Target, a TnsA endonuclease N-terminal domain-containing protein from Vibrio: MGKRVTVESFLECAACYHFDFESSIVRFCSQPIRFSYCLNGKTHTYVPDFLVQFYTGVFKLYEVKSDMESSKEEFQCGWKAKVQGAFELGLELELAKEEEILDEVILSFCIDMLQEMT

Starting design, a 94-residue minibinder: HYNPLSNSRIRELLNILTKKLIGMSAKDIKKFGERIVKKLKSYRKKLGDMVGIEVTKVAILFFTQALNKQKDPKKRKAIANSITKFKKLLAEIQ

Predicted complex (target, then binder):
Amino acid sequence: MGKRVTVESFLECAACYHFDFESSIVRFCSQPIRFSYCLNGKTHTYVPDFLVQFYTGVFKLYEVKSDMESSKEEFQCGWKAKVQGAFELGLELELAKEEEILDEVILSFCIDMLQEMT
Amino acid sequence: HYNPLSNSRIRELLNILTKKLIGMSAKDIKKFGERIVKKLKSYRKKLGDMVGIEVTKVAILFFTQALNKQKDPKKRKAIANSITKFKKLLAEIQ
């Protein structure tokens, strides 16, 4: 029907923009895998937002989260379990925080402005 | 909430940009300001209002820093006119 519109939805778009701009990244894809993790004796499933391949040969999974949502204790507890689940698959899962994503977009904008001066 | 000046790489780029803008002719400052308006609209369109607000604030910050250091009346006018355009864009979003 339409694209979900949330703070995380805009941040995901900004992350894609950064990944396309970043020269150290070979490629990325959204919603790359689903895996199970255990929290408080219960099994859950989870789909990270992105898988990113770097020119170094490193692969990383990313979850994009607003600074407000990532600061919640409930999120932090679940996050540790998700990171452990990814580790058991041999994968690194990282949190792409709002401030970090916005910094990268602003850096890109500053570079664009510098380019426009020449 | 978000403060781009907390990032040292952004501060370094803004310092470079400010020094370069100060050295431009009034004609080139005007043309540059017009190109930045186009870029601000593009970022807002592609990445949404939240990004649009933040890039526009950075453009205003950058030009304001340059204005505060510029002594030539013609260059000051060109910088100030661009700031007015950026502030109008910001108000349209908020």

The site is mostly helical. The target offers a hydrophobic stretch including Ile106, Phe109, Met113 and Met117, bordered by acidic Asp103, Asp112 and Glu116, and a neighbouring patch around Tyr17. All structures are computed, and every verdict on binding comes from a prediction rather than a measurement.

## Candidate 1

Q: Binder Ser6, in a loop, grazes target Glu99. What does Ser6Lys do?

A: Predicted binding is about the same, so the starting design remains the running best. Lysine also only brushes Glu99, forming no steady salt bridge.

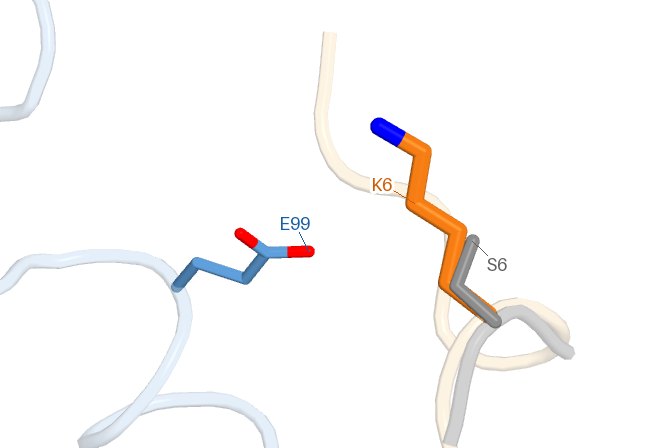
Ser6Lys beside target Glu99, with the old side chain gray, the new one orange and the target blue. The close-ups each come from a single predicted structure, whose polar contacts are dashed; the discussion ignores those that don't recur across predictions.

## Candidate 2

Q: Binder Leu13 (helix 1) rests on target Cys110, and binder Ile36 (helix 2) on target Met113. How do Leu13Gln and Ile36Gln fare together?

A: The modelled interface improves, and both are carried forward. The glutamines keep those contacts, and Gln36 adds a hydrogen bond to target Glu116. That bond may help, but neither replacement is tested alone.

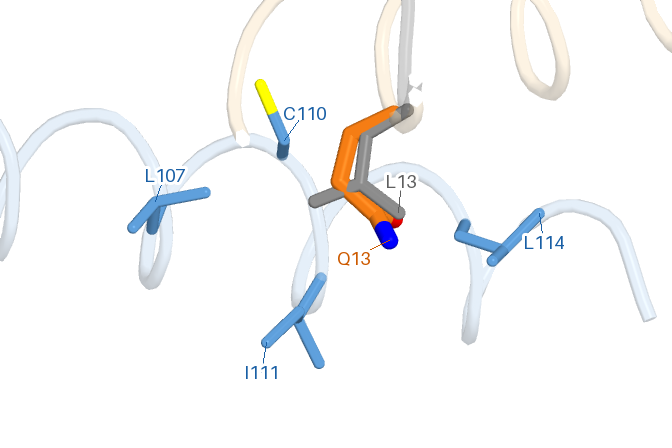
Leu13Gln with target Leu107, Cys110, Ile111 and Leu114.

## Candidate 3

Q: In binder helix 2, Lys46 hardly reaches target Cys13. What follows from Lys46Phe?

A: Predicted affinity holds steady, and lysine stays. The ring makes just as little contact, apparently finding nothing to settle against.

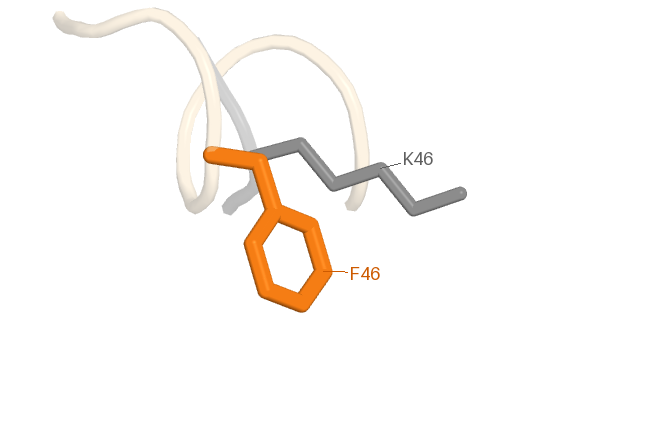
Lys46Phe, with no target residue near enough to draw.

## Candidate 4

Q: Binder Leu47, in helix 2, lies against target Cys13 and Tyr17. What happens with Leu47Tyr?

A: It comes out ahead in the prediction and joins the running best. Tyrosine contacts target Cys16, Tyr17, Asp20 and Phe21 and hydrogen-bonds to Asp20. A ring tipped with a hydroxyl seems to suit this aromatic patch with its acidic edge.

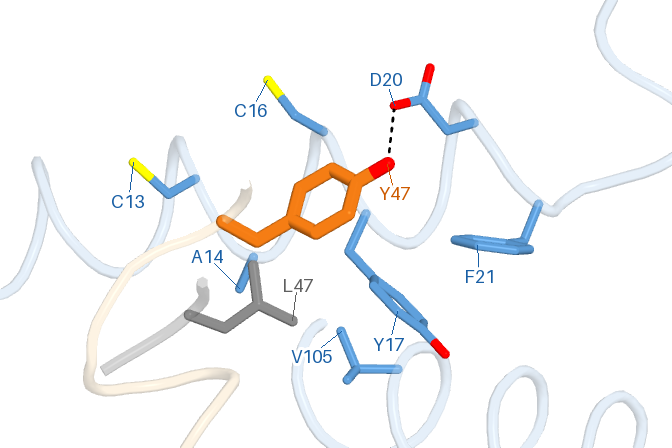
Leu47Tyr near target Cys13, Cys16, Tyr17, Asp20 and Phe21.

## Candidate 5

Q: Binder Leu14, in helix 1, now only skims target Cys110. How does Leu14Lys compare?

A: Predicted binding is weaker, so leucine stays. Lysine has no stable target contact, and binder Tyr2 loses hydrogen bonds to the target backbone. Leucine may matter indirectly, by supporting the binder's fold.

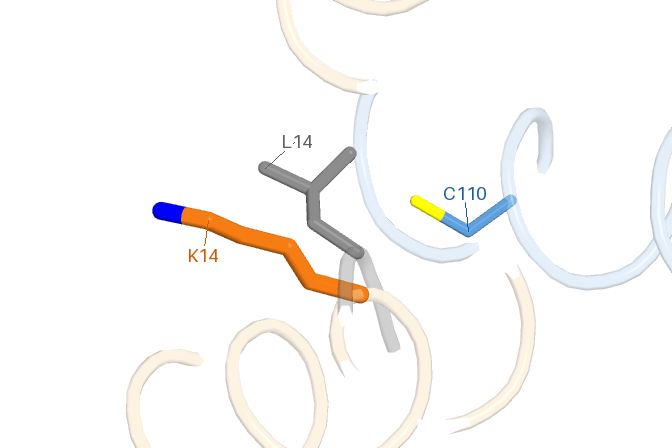
Leu14Lys beside target Cys110.

## Candidate 6

Q: Binder Val51, in helix 3, sits against target Ala14 and Tyr17. What is the effect of Val51Gln?

A: The modelled interface deteriorates sharply, and the replacement is dropped. Glutamine keeps the Ala14 contact and hydrogen-bonds to the backbone of target Phe10, but loses Tyr17. A longer, polar side chain probably fits this spot poorly.

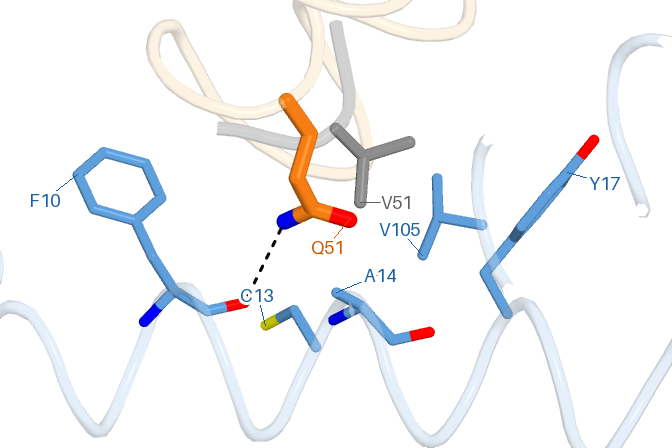
Val51Gln among target Phe10, Cys13, Ala14 and Tyr17.

## Candidate 7

Q: In binder helix 3, Val51 meets target Ala14 and Tyr17, while Glu54 grazes target Leu102 and Ile106. What about Val51Ala with Glu54Val?

A: Predicted affinity decreases greatly, and neither is kept. Binder Val54 settles on target Ile106, but Ala51 has no steady partner. Alanine may be too small, although the two effects cannot be separated.

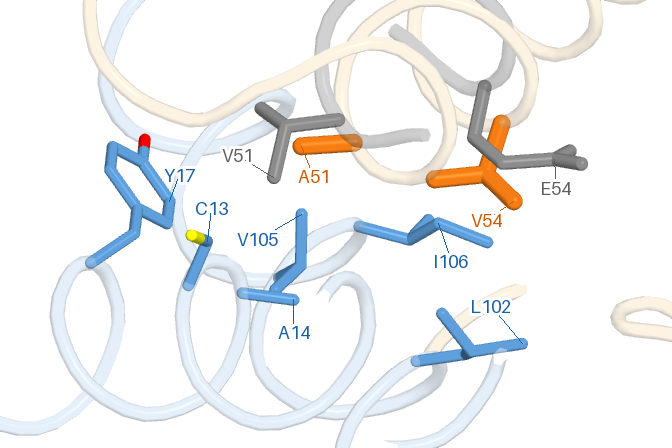
Val51Ala and Glu54Val with target Ala14, Tyr17, Leu102 and Ile106.

## Candidate 8

Q: Binder Ile10, in helix 1, touches target Asp103, Ile106 and Leu107. How does Ile10Met fare?

A: It comes out behind in the prediction and is discarded. Methionine has the same partners, so its own contacts do not explain the result. Binder Tyr2 loses hydrogen bonds to the target backbone, suggesting a disturbed loop.

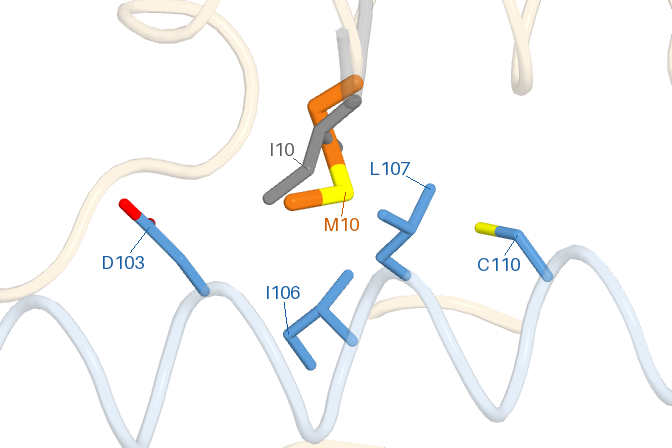
Ile10Met with target Asp103, Ile106, Leu107 and Cys110.

## Candidate 9

Q: Binder Leu40, in helix 2, leans on target Phe109. What does Leu40Ser do?

A: Predicted binding is much weaker, and leucine is retained. Serine scarcely reaches the ring. Being small and polar, it probably leaves a gap in the hydrophobic centre of the interface.

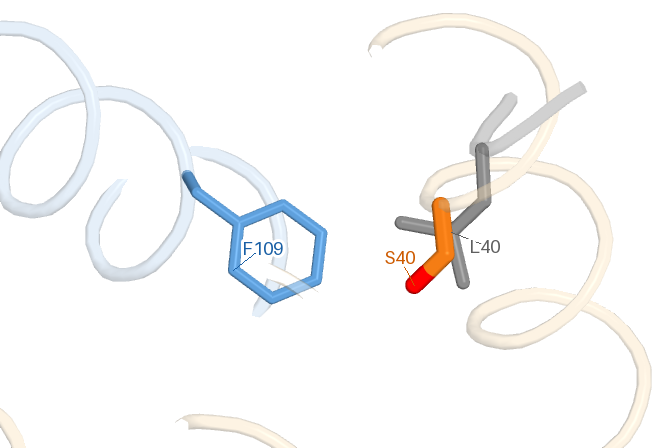
Leu40Ser beside target Phe109.

## Candidate 10

Q: In binder helix 2, Lys39 forms salt bridges with target Asp112 and Glu116, while Tyr43 touches target Tyr17, Phe21 and Phe109 and hydrogen-bonds to Asp112. What comes of Lys39Arg with Tyr43Lys?

A: The prediction is about level, and neither is adopted. Arginine keeps both bridges and lies along target Phe109 and Met113. Binder Lys43 pairs with Asp112 but keeps only Tyr17 among the rings, so gains and losses may cancel.

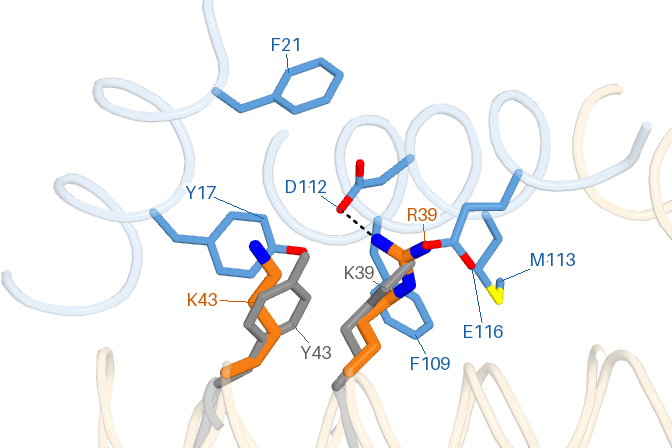
Lys39Arg and Tyr43Lys with target Tyr17, Phe109, Asp112 and Glu116.

## Candidate 11

Q: Binder Met24, in a loop, contacts target Met117. What happens with Met24Leu?

A: Predicted affinity is essentially unchanged, and methionine stays. Leucine preserves the contact, suggesting that either hydrophobic side chain serves.

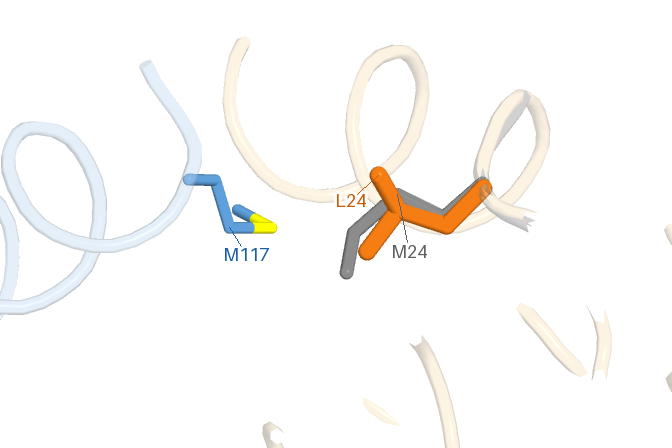
Met24Leu beside target Met117.

## Candidate 12

Q: Binder Met50, in helix 3, nestles against target Phe10, Leu11 and Leu102. How does Met50Lys compare?

A: This candidate comes out far behind in the prediction and is set aside. Lysine still reaches Phe10 and Leu102 but loses Leu11. Placing a charge among these nonpolar residues is probably costly.

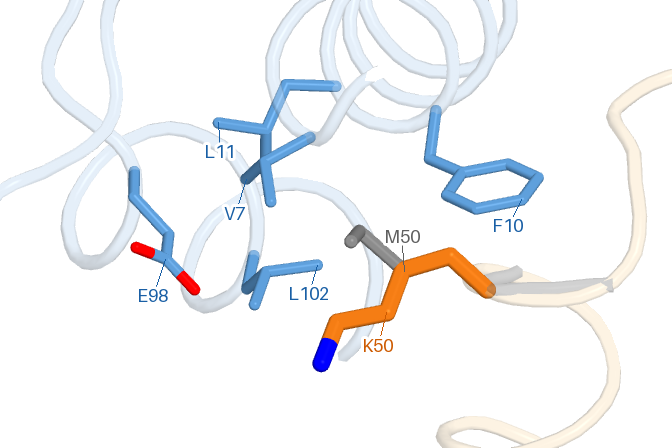
Met50Lys near target Phe10, Leu11 and Leu102.

## Candidate 13

Q: Binder Phe32, in helix 2, covers target Met113, Glu116 and Met117. What follows from Phe32Met?

A: Predicted affinity decreases, so phenylalanine remains. The new side chain touches both target methionines but not Glu116, and binder Leu21 and Phe62 lose contact with Met117. The rigid ring may organize this cluster better than a flexible chain.

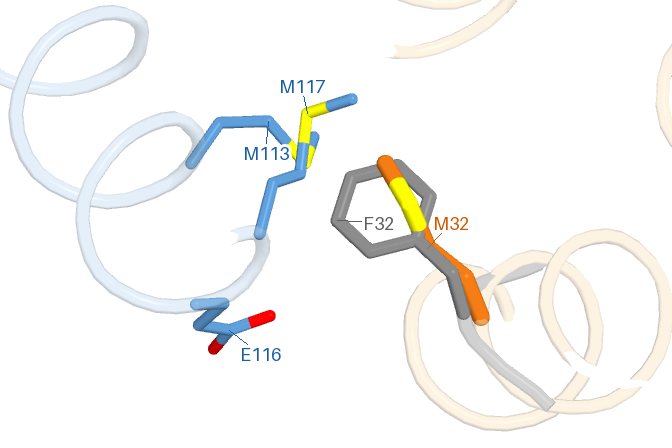
Phe32Met with target Met113, Glu116 and Met117.

## Candidate 14

Q: Binder Asn7 (loop) hydrogen-bonds to target Asp103, and binder Lys20 (helix 1) touches target Leu114 and Met117. What do Asn7Lys and Lys20Leu do together?

A: The modelled interface rates about the same, and neither is carried forward. Lys7 forms salt bridges with target Glu99 and Asp103, while Leu20 keeps only Met117 and binder Tyr2 loses bonds to the target backbone. These losses may offset the new bridges.

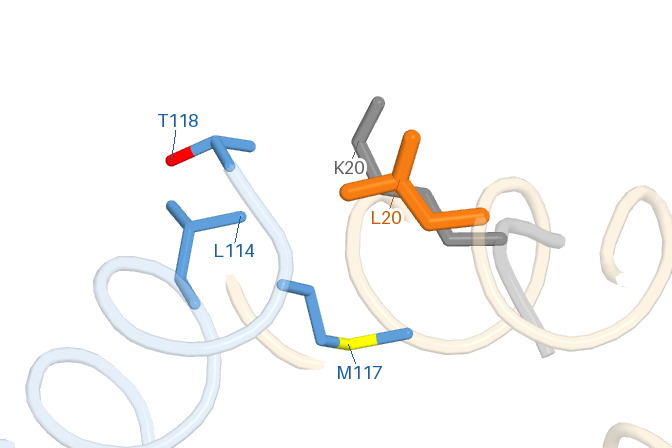
Lys20Leu with target Leu114, Met117 and Thr118.

## Candidate 15

Q: Binder Phe32 still lies across target Met113, Glu116 and Met117. What about Phe32Asp?

A: Predicted binding is far weaker, and the running best stands. Aspartate merely brushes Met117. It probably leaves the target methionines poorly covered, and Glu116 may repel its charge.

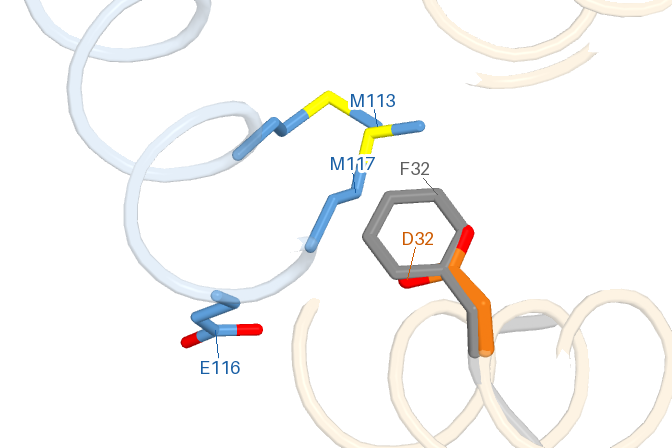
Phe32Asp with target Met113, Glu116 and Met117.

## Candidate 16

Q: Binder Leu17, in helix 1, meets target Cys110, Met113 and Leu114. What is the effect of Leu17Met?

A: Little changes in the prediction, so leucine stays. Methionine reaches the same residues, presumably because its size and nonpolar character are similar.

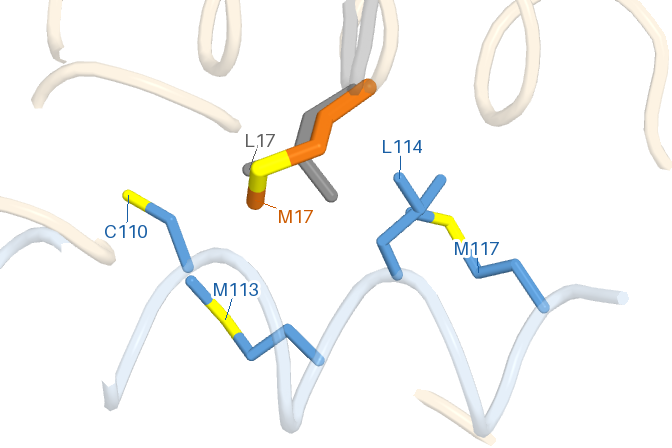
Leu17Met among target Cys110, Met113, Leu114 and Met117.

## Candidate 17

Q: Binder Tyr43, in helix 2, contacts target Tyr17, Phe21 and Phe109 and hydrogen-bonds to Asp112. How does Tyr43Ile fare?

A: Predicted affinity increases, and the replacement enters the running best. Isoleucine keeps only Tyr17 and Phe109, while binder Lys39 gains contact with Phe109 and a hydrogen bond to the Asp112 backbone. A compact hydrophobic residue may let its neighbours sit better, though its own contacts do not explain the gain.

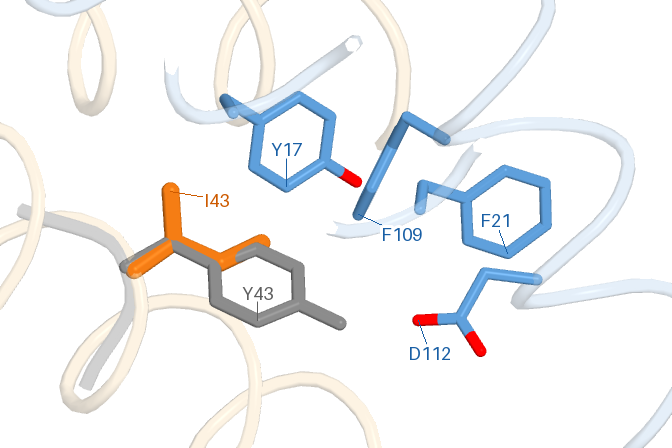
Tyr43Ile with target Tyr17, Phe21, Phe109 and Asp112.

## Candidate 18

Q: With binder Phe32 resting on target Met113, Glu116 and Met117, what does Phe32Tyr do?

A: Predicted binding is about equal, and phenylalanine is kept. Tyrosine holds the same contacts and adds a hydrogen bond to the Met113 backbone. The shared ring appears to be what counts.

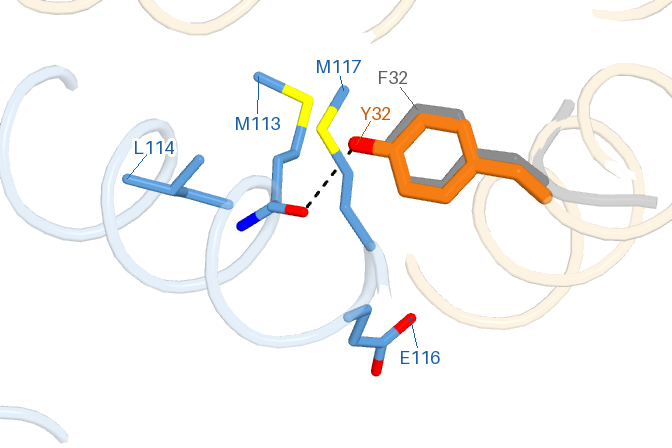
Phe32Tyr with target Met113, Leu114, Glu116 and Met117.

## The final design

The best design overall carries Leu13Gln, Ile36Gln, Tyr43Ile and Leu47Tyr. Its predicted binding is far stronger than at the start, and its interface is modelled with confidence.

Final sequence: HYNPLSNSRIREQLNILTKKLIGMSAKDIKKFGERQVKKLKSIRKKYGDMVGIEVTKVAILFFTQALNKQKDPKKRKAIANSITKFKKLLAEIQ

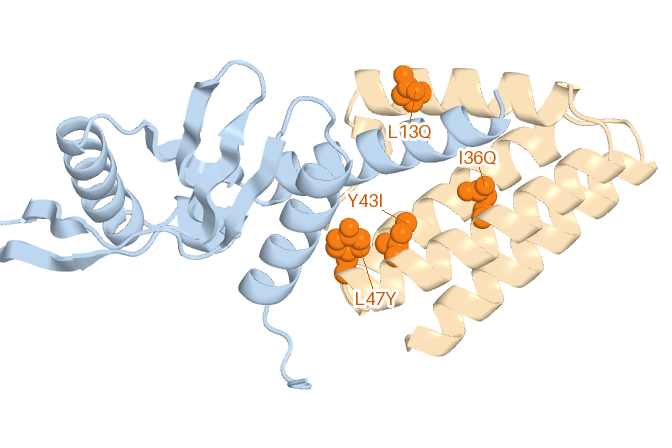
The final complex, with the target pale blue, the binder pale orange and the replaced side chains as orange spheres.

## What this target wants

The predictions favor well-fitted hydrophobic side chains at the centre: binder Ile10 on target Ile106 and Leu107, binder Leu40 and Ile43 on target Phe109, and an aromatic ring at binder position 32 over target Met113 and Met117. Binder Met50 and Val51 cover the patch around target Phe10 and Ala14.

Along the acidic border, the favored design uses polar partners. Binder Tyr47 bonds to target Asp20, binder Tyr2 and Asn7 to target Asp103, and binder Arg35, Gln36 and Lys39 to target Glu116. Of these, only Tyr47 is shown to help by a replacement made alone.

The predictions argue against lysine at binder positions 14 and 50, serine at 40, glutamine at 51, methionine at 10 and losing the ring at 32. An extra hydrogen bond or salt bridge does not ensure stronger predicted binding, particularly when hydrophobic contact is given up for it.